Q: What chemical problem does this site pose?

A: The target, a nuclear transport factor 2 family protein from Cytophagales, mixes greasy side chains with acidic ones and exposed backbone. A binder has to cover the hydrophobic patches while giving the polar groups partners to replace water.

Q: The target sequence is MSALAIQQTIETYINAYNNFDVEGMVAQLHPEIEFENVADGEITLSLKGLDAFKAQAQDATKYFTKREQKITQLTIVNNTAEAQLDYTAIVAIDLLNGLKAGDKLDLKGKSVFTFEDGKILKLQDYS

The starting binder, a nanobody, is QVQLQESGGGLVQAGGSLRLSCAASGRTSRIVAIGWFRQAPGKEREFVATILGDGGSTYYTDSVKGRFTISRDNAKNTVYLQMNSLKPDDTAVYYCAAAVNVGTSFLSENGYHYWGQGTQVTVSS

The two are predicted to dock like this:
Amino acid sequence: MSALAIQQTIETYINAYNNFDVEGMVAQLHPEIEFENVADGEITLSLKGLDAFKAQAQDATKYFTKREQKITQLTIVNNTAEAQLDYTAIVAIDLLNGLKAGDKLDLKGKSVFTFEDGKILKLQDYS
Amino acid sequence: QVQLQESGGGLVQAGGSLRLSCAASGRTSRIVAIGWFRQAPGKEREFVATILGDGGSTYYTDSVKGRFTISRDNAKNTVYLQMNSLKPDDTAVYYCAAAVNVGTSFLSENGYHYWGQGTQVTVSS
């Protein structure tokens, strides 16, 4: 898979994410997708397969009124890409950690994409 | 690290009540939601209830609505499950769980990273 095709797939996925377009996100994924969220060095969410990913992605849209990932750096080596990201969001509901509906989040993070058969096979989100 | 400890389980007659407690310790500022799950013998673990905010955002599985109430101590380290009108079908090991990722499903066990060891609830006829 060319570096250009990798970049275009990632940009399509992130645009879908930013627009709450779960079907657009799922369209970029391999049927055997493995997803991990890693926070402070711990895996806090782990999913396998399109059905599990879609269910989680659909539920996640309920908790934000706005969300945006911006790529600040993209490094592609073979079939793996590492994106440095600025993440912003506005929460839609109150949470136990003290966040209130309408509060803004500003975070830096990293996503690692592994490709197979022209699709994202593994996605690891780091924060 | 977050540690969770359940308490309050036991044997109760059908129609009776129990109150389960989930005490959280460690890096509790990371917790965005606390939920209760249960597993009956021979069944998959199922969602029971979750609390997301200080008293306004609660969700329940249909079979417990109107009978169970999830709540939080204002000291912010203990979550309760008040279980009223208990039925034999409520017999299970009850687990509390903590989610630390806002972008997860709070109605599915996959959204929860930290788990207690469980407390047995047995409802006799």

How should I read your answers?

A: Nothing here is measured: structures and outcomes alike come from a model. Numbering is sequential along each chain, with no antibody scheme. Every substitution is on the binder, and each variant is built from and compared with the current lead, initially the starting design.

Q: What is the verdict on S108N?

A: Neutral, by prediction. Serine or asparagine, this CDR3 residue only grazes the target's Q56, so the amide finds no firm partner. The binder's S105 loses its backbone hydrogen bond to Q56. The starting design remains the current lead.

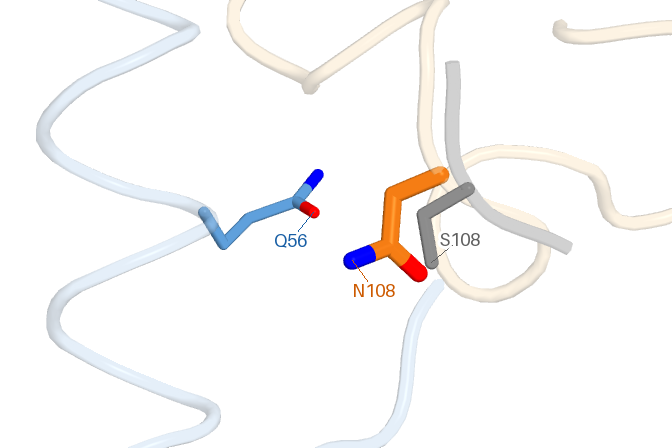
S108N beside the target's Q56, with the old side chain gray, the new one orange and target residues blue. Only one of the repeated predictions is pictured each time, with dashes for its possible hydrogen bonds; the discussion ignores those that don't recur across predictions.

Q: What does V32H do to target engagement?

A: Probably nothing. This CDR1 position keeps its backbone bond to the target's L96 and its packing on N97, while histidine adds a hydrogen bond to Y63 and packing on Y63 and L95. The binder's V100 slips off the target's T44, perhaps offsetting those gains. Valine stays.

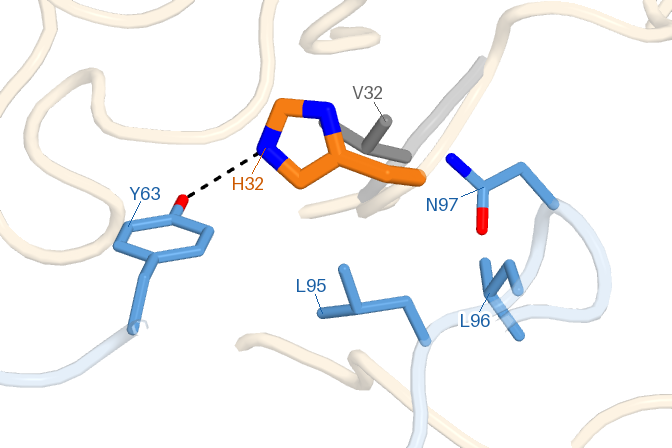
V32H with the target's Y63, L95, L96 and N97.

Q: True or false: I51F with Y114K boosts affinity.

A: False; predicted affinity stays level. In CDR2, phenylalanine packs against the target's L96, which isoleucine only brushes. In CDR3, lysine gives up tyrosine's hydrogen bond to the target's E42 without forming a salt bridge, and the binder's H113 loses its bond to the target's I43 backbone. Gain and loss may cancel, and neither substitution is kept.

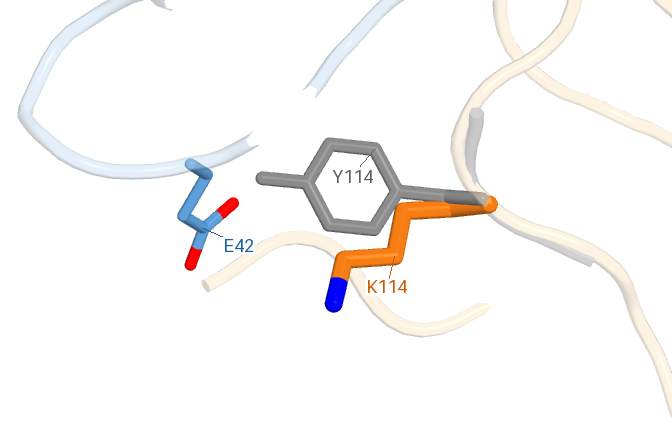
Y114K near the target's E42.

Q: Do I51L, L107K and N110P together weaken binding?

A: No, they are predicted to strengthen it, and this variant becomes the current lead. L51 packs on the target's L96, and P110, like the asparagine before it, rests on the target's L47. Proline may suit that greasy neighbor and stiffen CDR3. K107 replaces a leucine with no steady contact and sits near the target's K62, an unpromising pairing of like charges. The binder's L52 gains packing on the target's L95, and its S108 hydrogen-bonds to Q56. No single substitution can be credited.

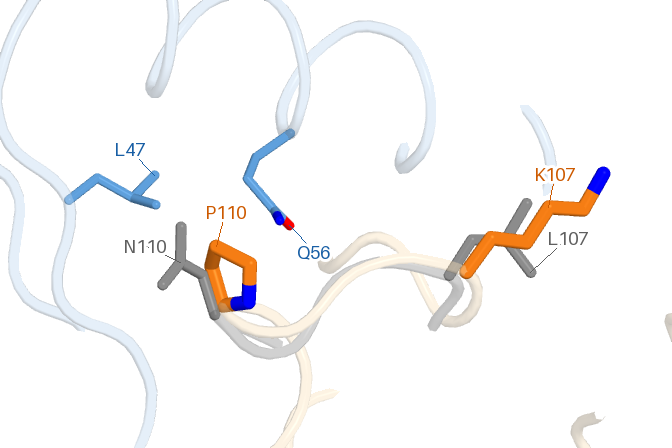
N110P and L107K, with the target's L47 and Q56.

Q: How does S57T fare against the current lead?

A: About equally, in the model. This CDR2 serine skims the target's D94, and threonine has no steady contact, suggesting a peripheral position. The binder's L52 also loses its backbone bond to the target's L96. Serine is retained.

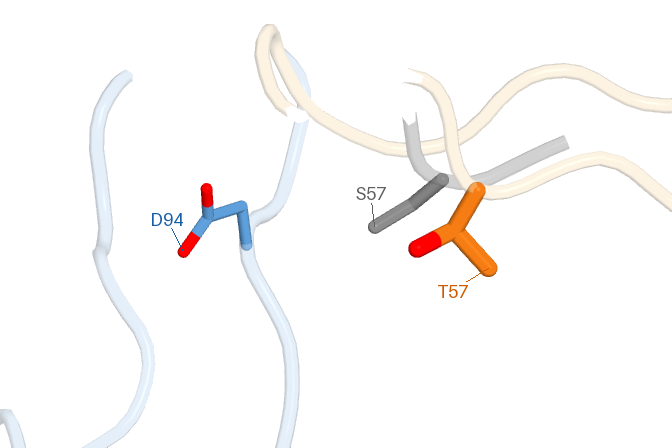
S57T near the target's D94.

Q: Has binding improved with L52G, P110A and H113F?

A: No, predicted binding declines, so all are dropped. Glycine bonds to the backbone of the target's L95 and L96 but loses leucine's packing on I93 and L95. Alanine scarcely reaches the target's L47. Phenylalanine packs on the target's I43 and T44 but cannot replace histidine's hydrogen bond to the I43 backbone. New hydrogen bonds elsewhere apparently fail to repay these losses and the vanished bonds from the binder's T104 and S108 to the target's Q56.

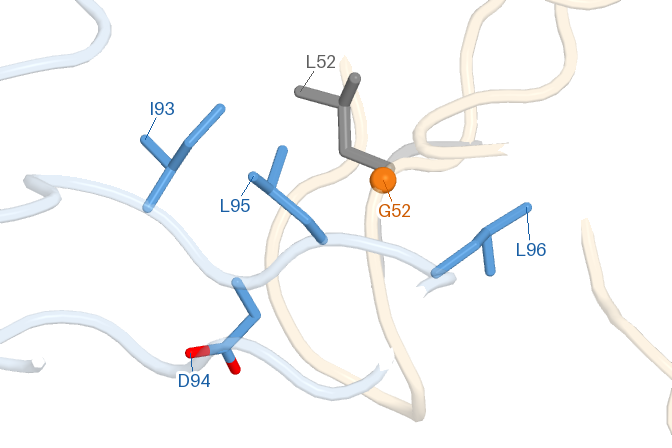
L52G with the target's I93, D94, L95 and L96.

Q: What is the verdict on Y59Q with T104V?

A: Beneficial, as computed, making this the current lead. In CDR2, glutamine touches the target's Y63 as lightly as tyrosine does. In CDR3, valine trades threonine's hydrogen bond to the target's Q56 for packing on L45. Replacing a hydroxyl with a methyl plausibly suits that leucine, though the two substitutions are not separated.

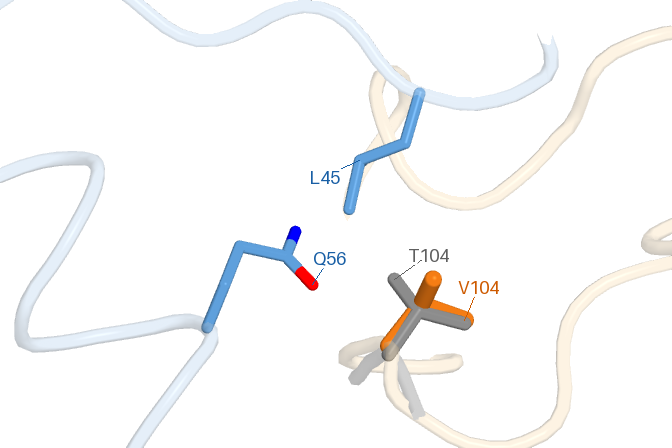
T104V with the target's L45 and Q56.

Q: What do R30P, L52E and Q59L do to engagement?

A: They probably weaken it, and the binder adopts a different pose. In CDR1, proline lies against the target's L95, and arginine's salt bridge to E42 is gone. E52 loses leucine's packing on the target's I93 and its backbone bond to L96, while L59 makes no steady contact. A carboxylate is a poor match for that hydrophobic loop, but the shifted pose blurs the cause. The current lead stands.

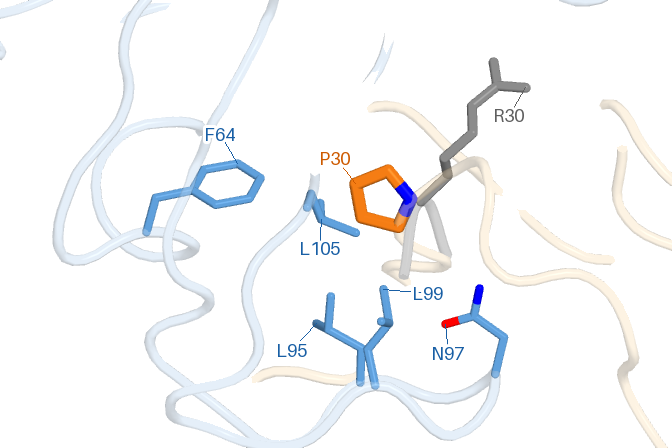
R30P with the target's F64, L95, N97, L99 and L105, the old binder laid onto the new pose.

Q: True or false: I31V with V32D boosts affinity.

A: False; predicted affinity falls sharply, and both are discarded. V31 preserves the backbone bond to the target's N97. D32 keeps its own to the target's L96 and hydrogen-bonds to N97, but loses valine's packing on L95 and N97. Since histidine is tolerated here, the likely trouble is a negative charge stripped of water beside leucines, although I31V may contribute.

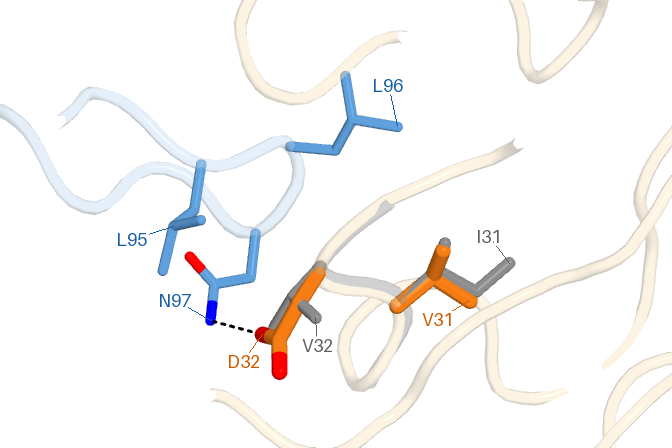
V32D and I31V with the target's L95, L96 and N97.

Q: Does D54S weaken binding?

A: Yes, greatly, according to the model. This CDR2 aspartate barely meets the target's L96, and serine only brushes L95 and L96, so the contacts do not explain the drop. In the starting design D54 forms a salt bridge with the target's K100, hinting that its charge may still matter. Aspartate stays.

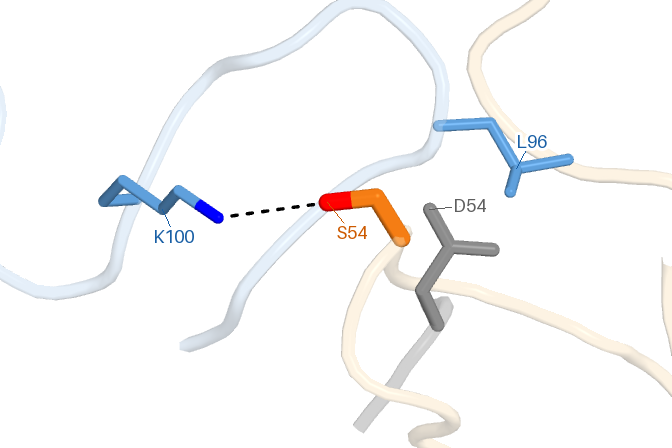
D54S with the target's L96 and K100.

Q: How does F106L fare?

A: It is predicted to fare worse and is set aside. Both CDR3 side chains pack on the target's Y63, but leucine lacks a flat aromatic face, which may make the fit poorer. The binder's S108 loses its bond to the target's Q56, while the binder's N101 gains hydrogen bonds to the target's N37 and T44 backbone.

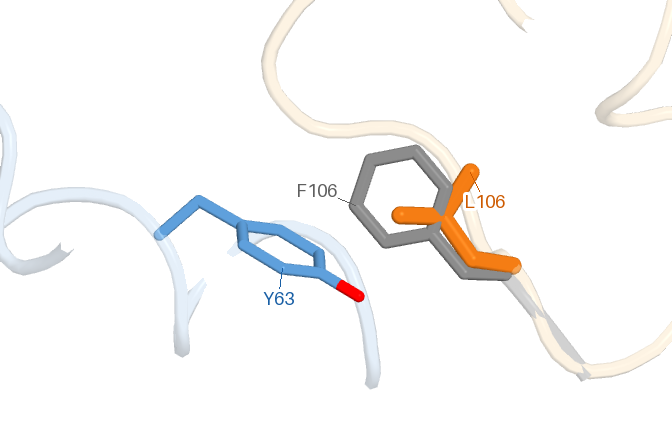
F106L against the target's Y63.

Q: Has binding improved with F106Y?

A: Yes, predicted binding improves greatly, and this becomes the current lead. Tyrosine keeps an aromatic ring against the target's Y63, while the binder's V104 leaves the target's L45. The binder's N101 gains the same bonds as in the leucine variant, so those alone cannot explain the result. The hydroxyl may suit a partly exposed spot, but the contacts leave the size of the gain unexplained.

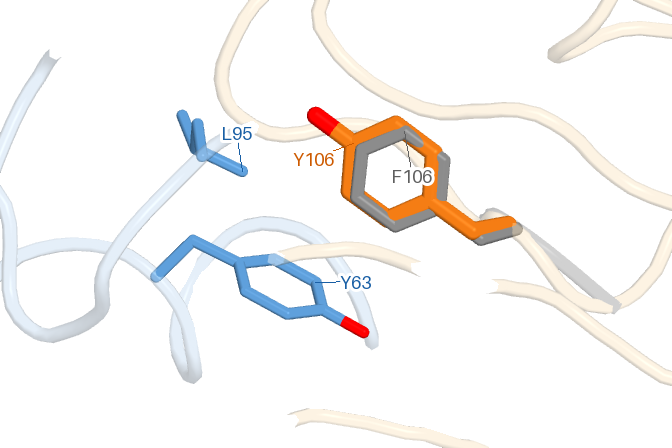
F106Y with the target's Y63 and L95.

Q: What is the verdict on R30S, L52S and H113R?

A: Strongly detrimental, by prediction, so none carries forward. R30 by now only skirts the target's D40 and E42, and serine has no steady contact. S52 keeps the backbone bond to the target's L96 but abandons I93 and L95. R113 forms a salt bridge with the target's E42, yet loses the bond to the I43 backbone, and the binder's Y114 lets go of E42. Lost hydrophobic cover at position 52 is a plausible cause, though never isolated.

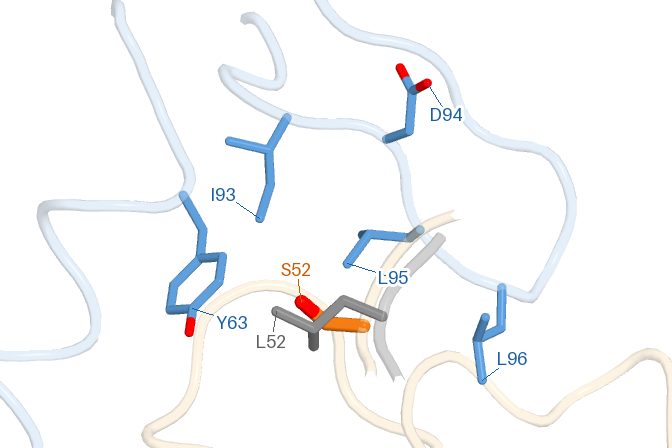
L52S with the target's Y63, I93, D94, L95 and L96.

Q: What do R27E, S105L and P110G do to engagement?

A: They probably make it much weaker, and the current lead holds. In CDR1, glutamate loses arginine's faint contact with the target's D40, as like charges might. Leucine still packs on the target's D59 but cannot hydrogen-bond to it as serine does. Glycine loses the packing on the target's L47 and may loosen CDR3, whose H113 and Y114 lose their bonds to the target's I43 and E42, respectively.

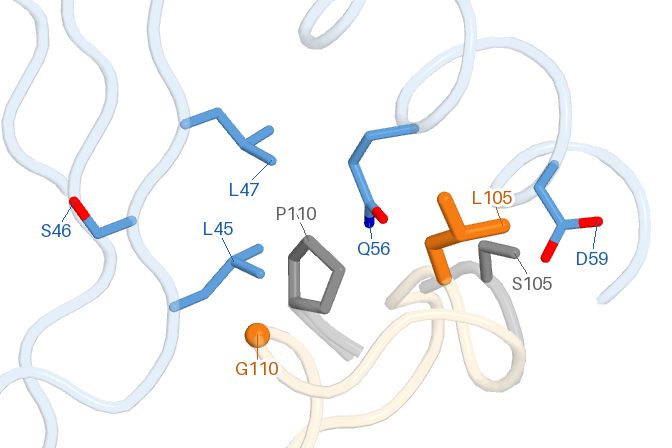
S105L and P110G with the target's L45, S46, L47, Q56 and D59.

Q: True or false: V102I boosts affinity.

A: False; computed affinity stays level. This CDR3 valine already packs on the target's F64 and L95. Isoleucine also reaches L99 and L105, so there seems to be room, but no evident reward for filling it. Valine is kept.

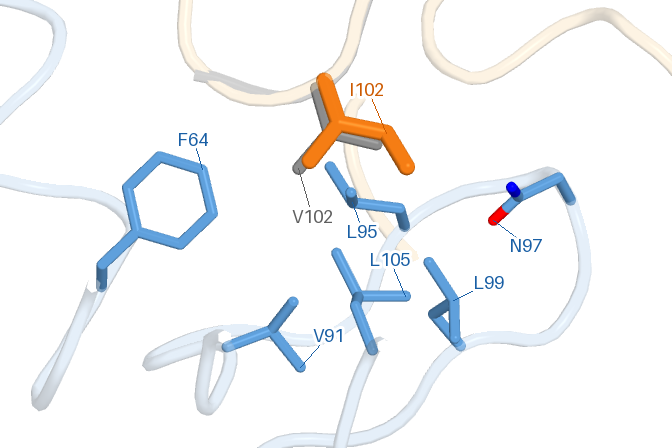
V102I among the target's F64, V91, L95, N97, L99 and L105.

Q: Which design is best overall?

A: The one carrying I51L, Y59Q, T104V, F106Y, L107K and N110P. It is predicted to bind far better than the start, with a confidently modelled interface.

Its sequence is QVQLQESGGGLVQAGGSLRLSCAASGRTSRIVAIGWFRQAPGKEREFVATLLGDGGSTQYTDSVKGRFTISRDNAKNTVYLQMNSLKPDDTAVYYCAAAVNVGVSYKSEPGYHYWGQGTQVTVSS

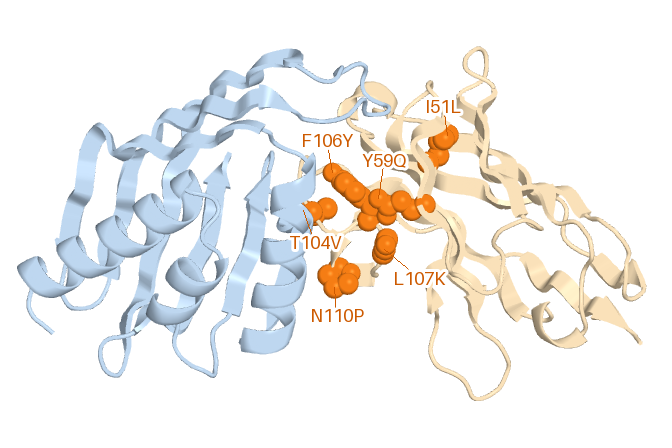
The final complex, with the target pale blue, the binder pale orange and side chains that differ from the start as orange spheres.

Q: What does this target want from a binder?

A: The predictions favor gripping the target's I93 to N97 loop with backbone bonds from binder positions 31, 32 and 52, supported by hydrophobic side chains at 34, 51, 52 and 102. The clearest single-residue preferences on the binder are tyrosine at 106, against the target's Y63, and aspartate at 54.

The favored design also sets its P110 on the target's L47. Its polar side chains supply hydrogen bonds: N101 to the target's N37 and T44, S105 to D59, S108 to Q56, and H113 and Y114 to E42.

The predictions argue against leucine at 106 and serine at 54. Less certainly, because these come in combinations, they disfavor acids at 32 or 52, small residues at 52 or 110, and replacing S105 or H113. Extra contacts alone, as with H32 or I102, bring no predicted gain.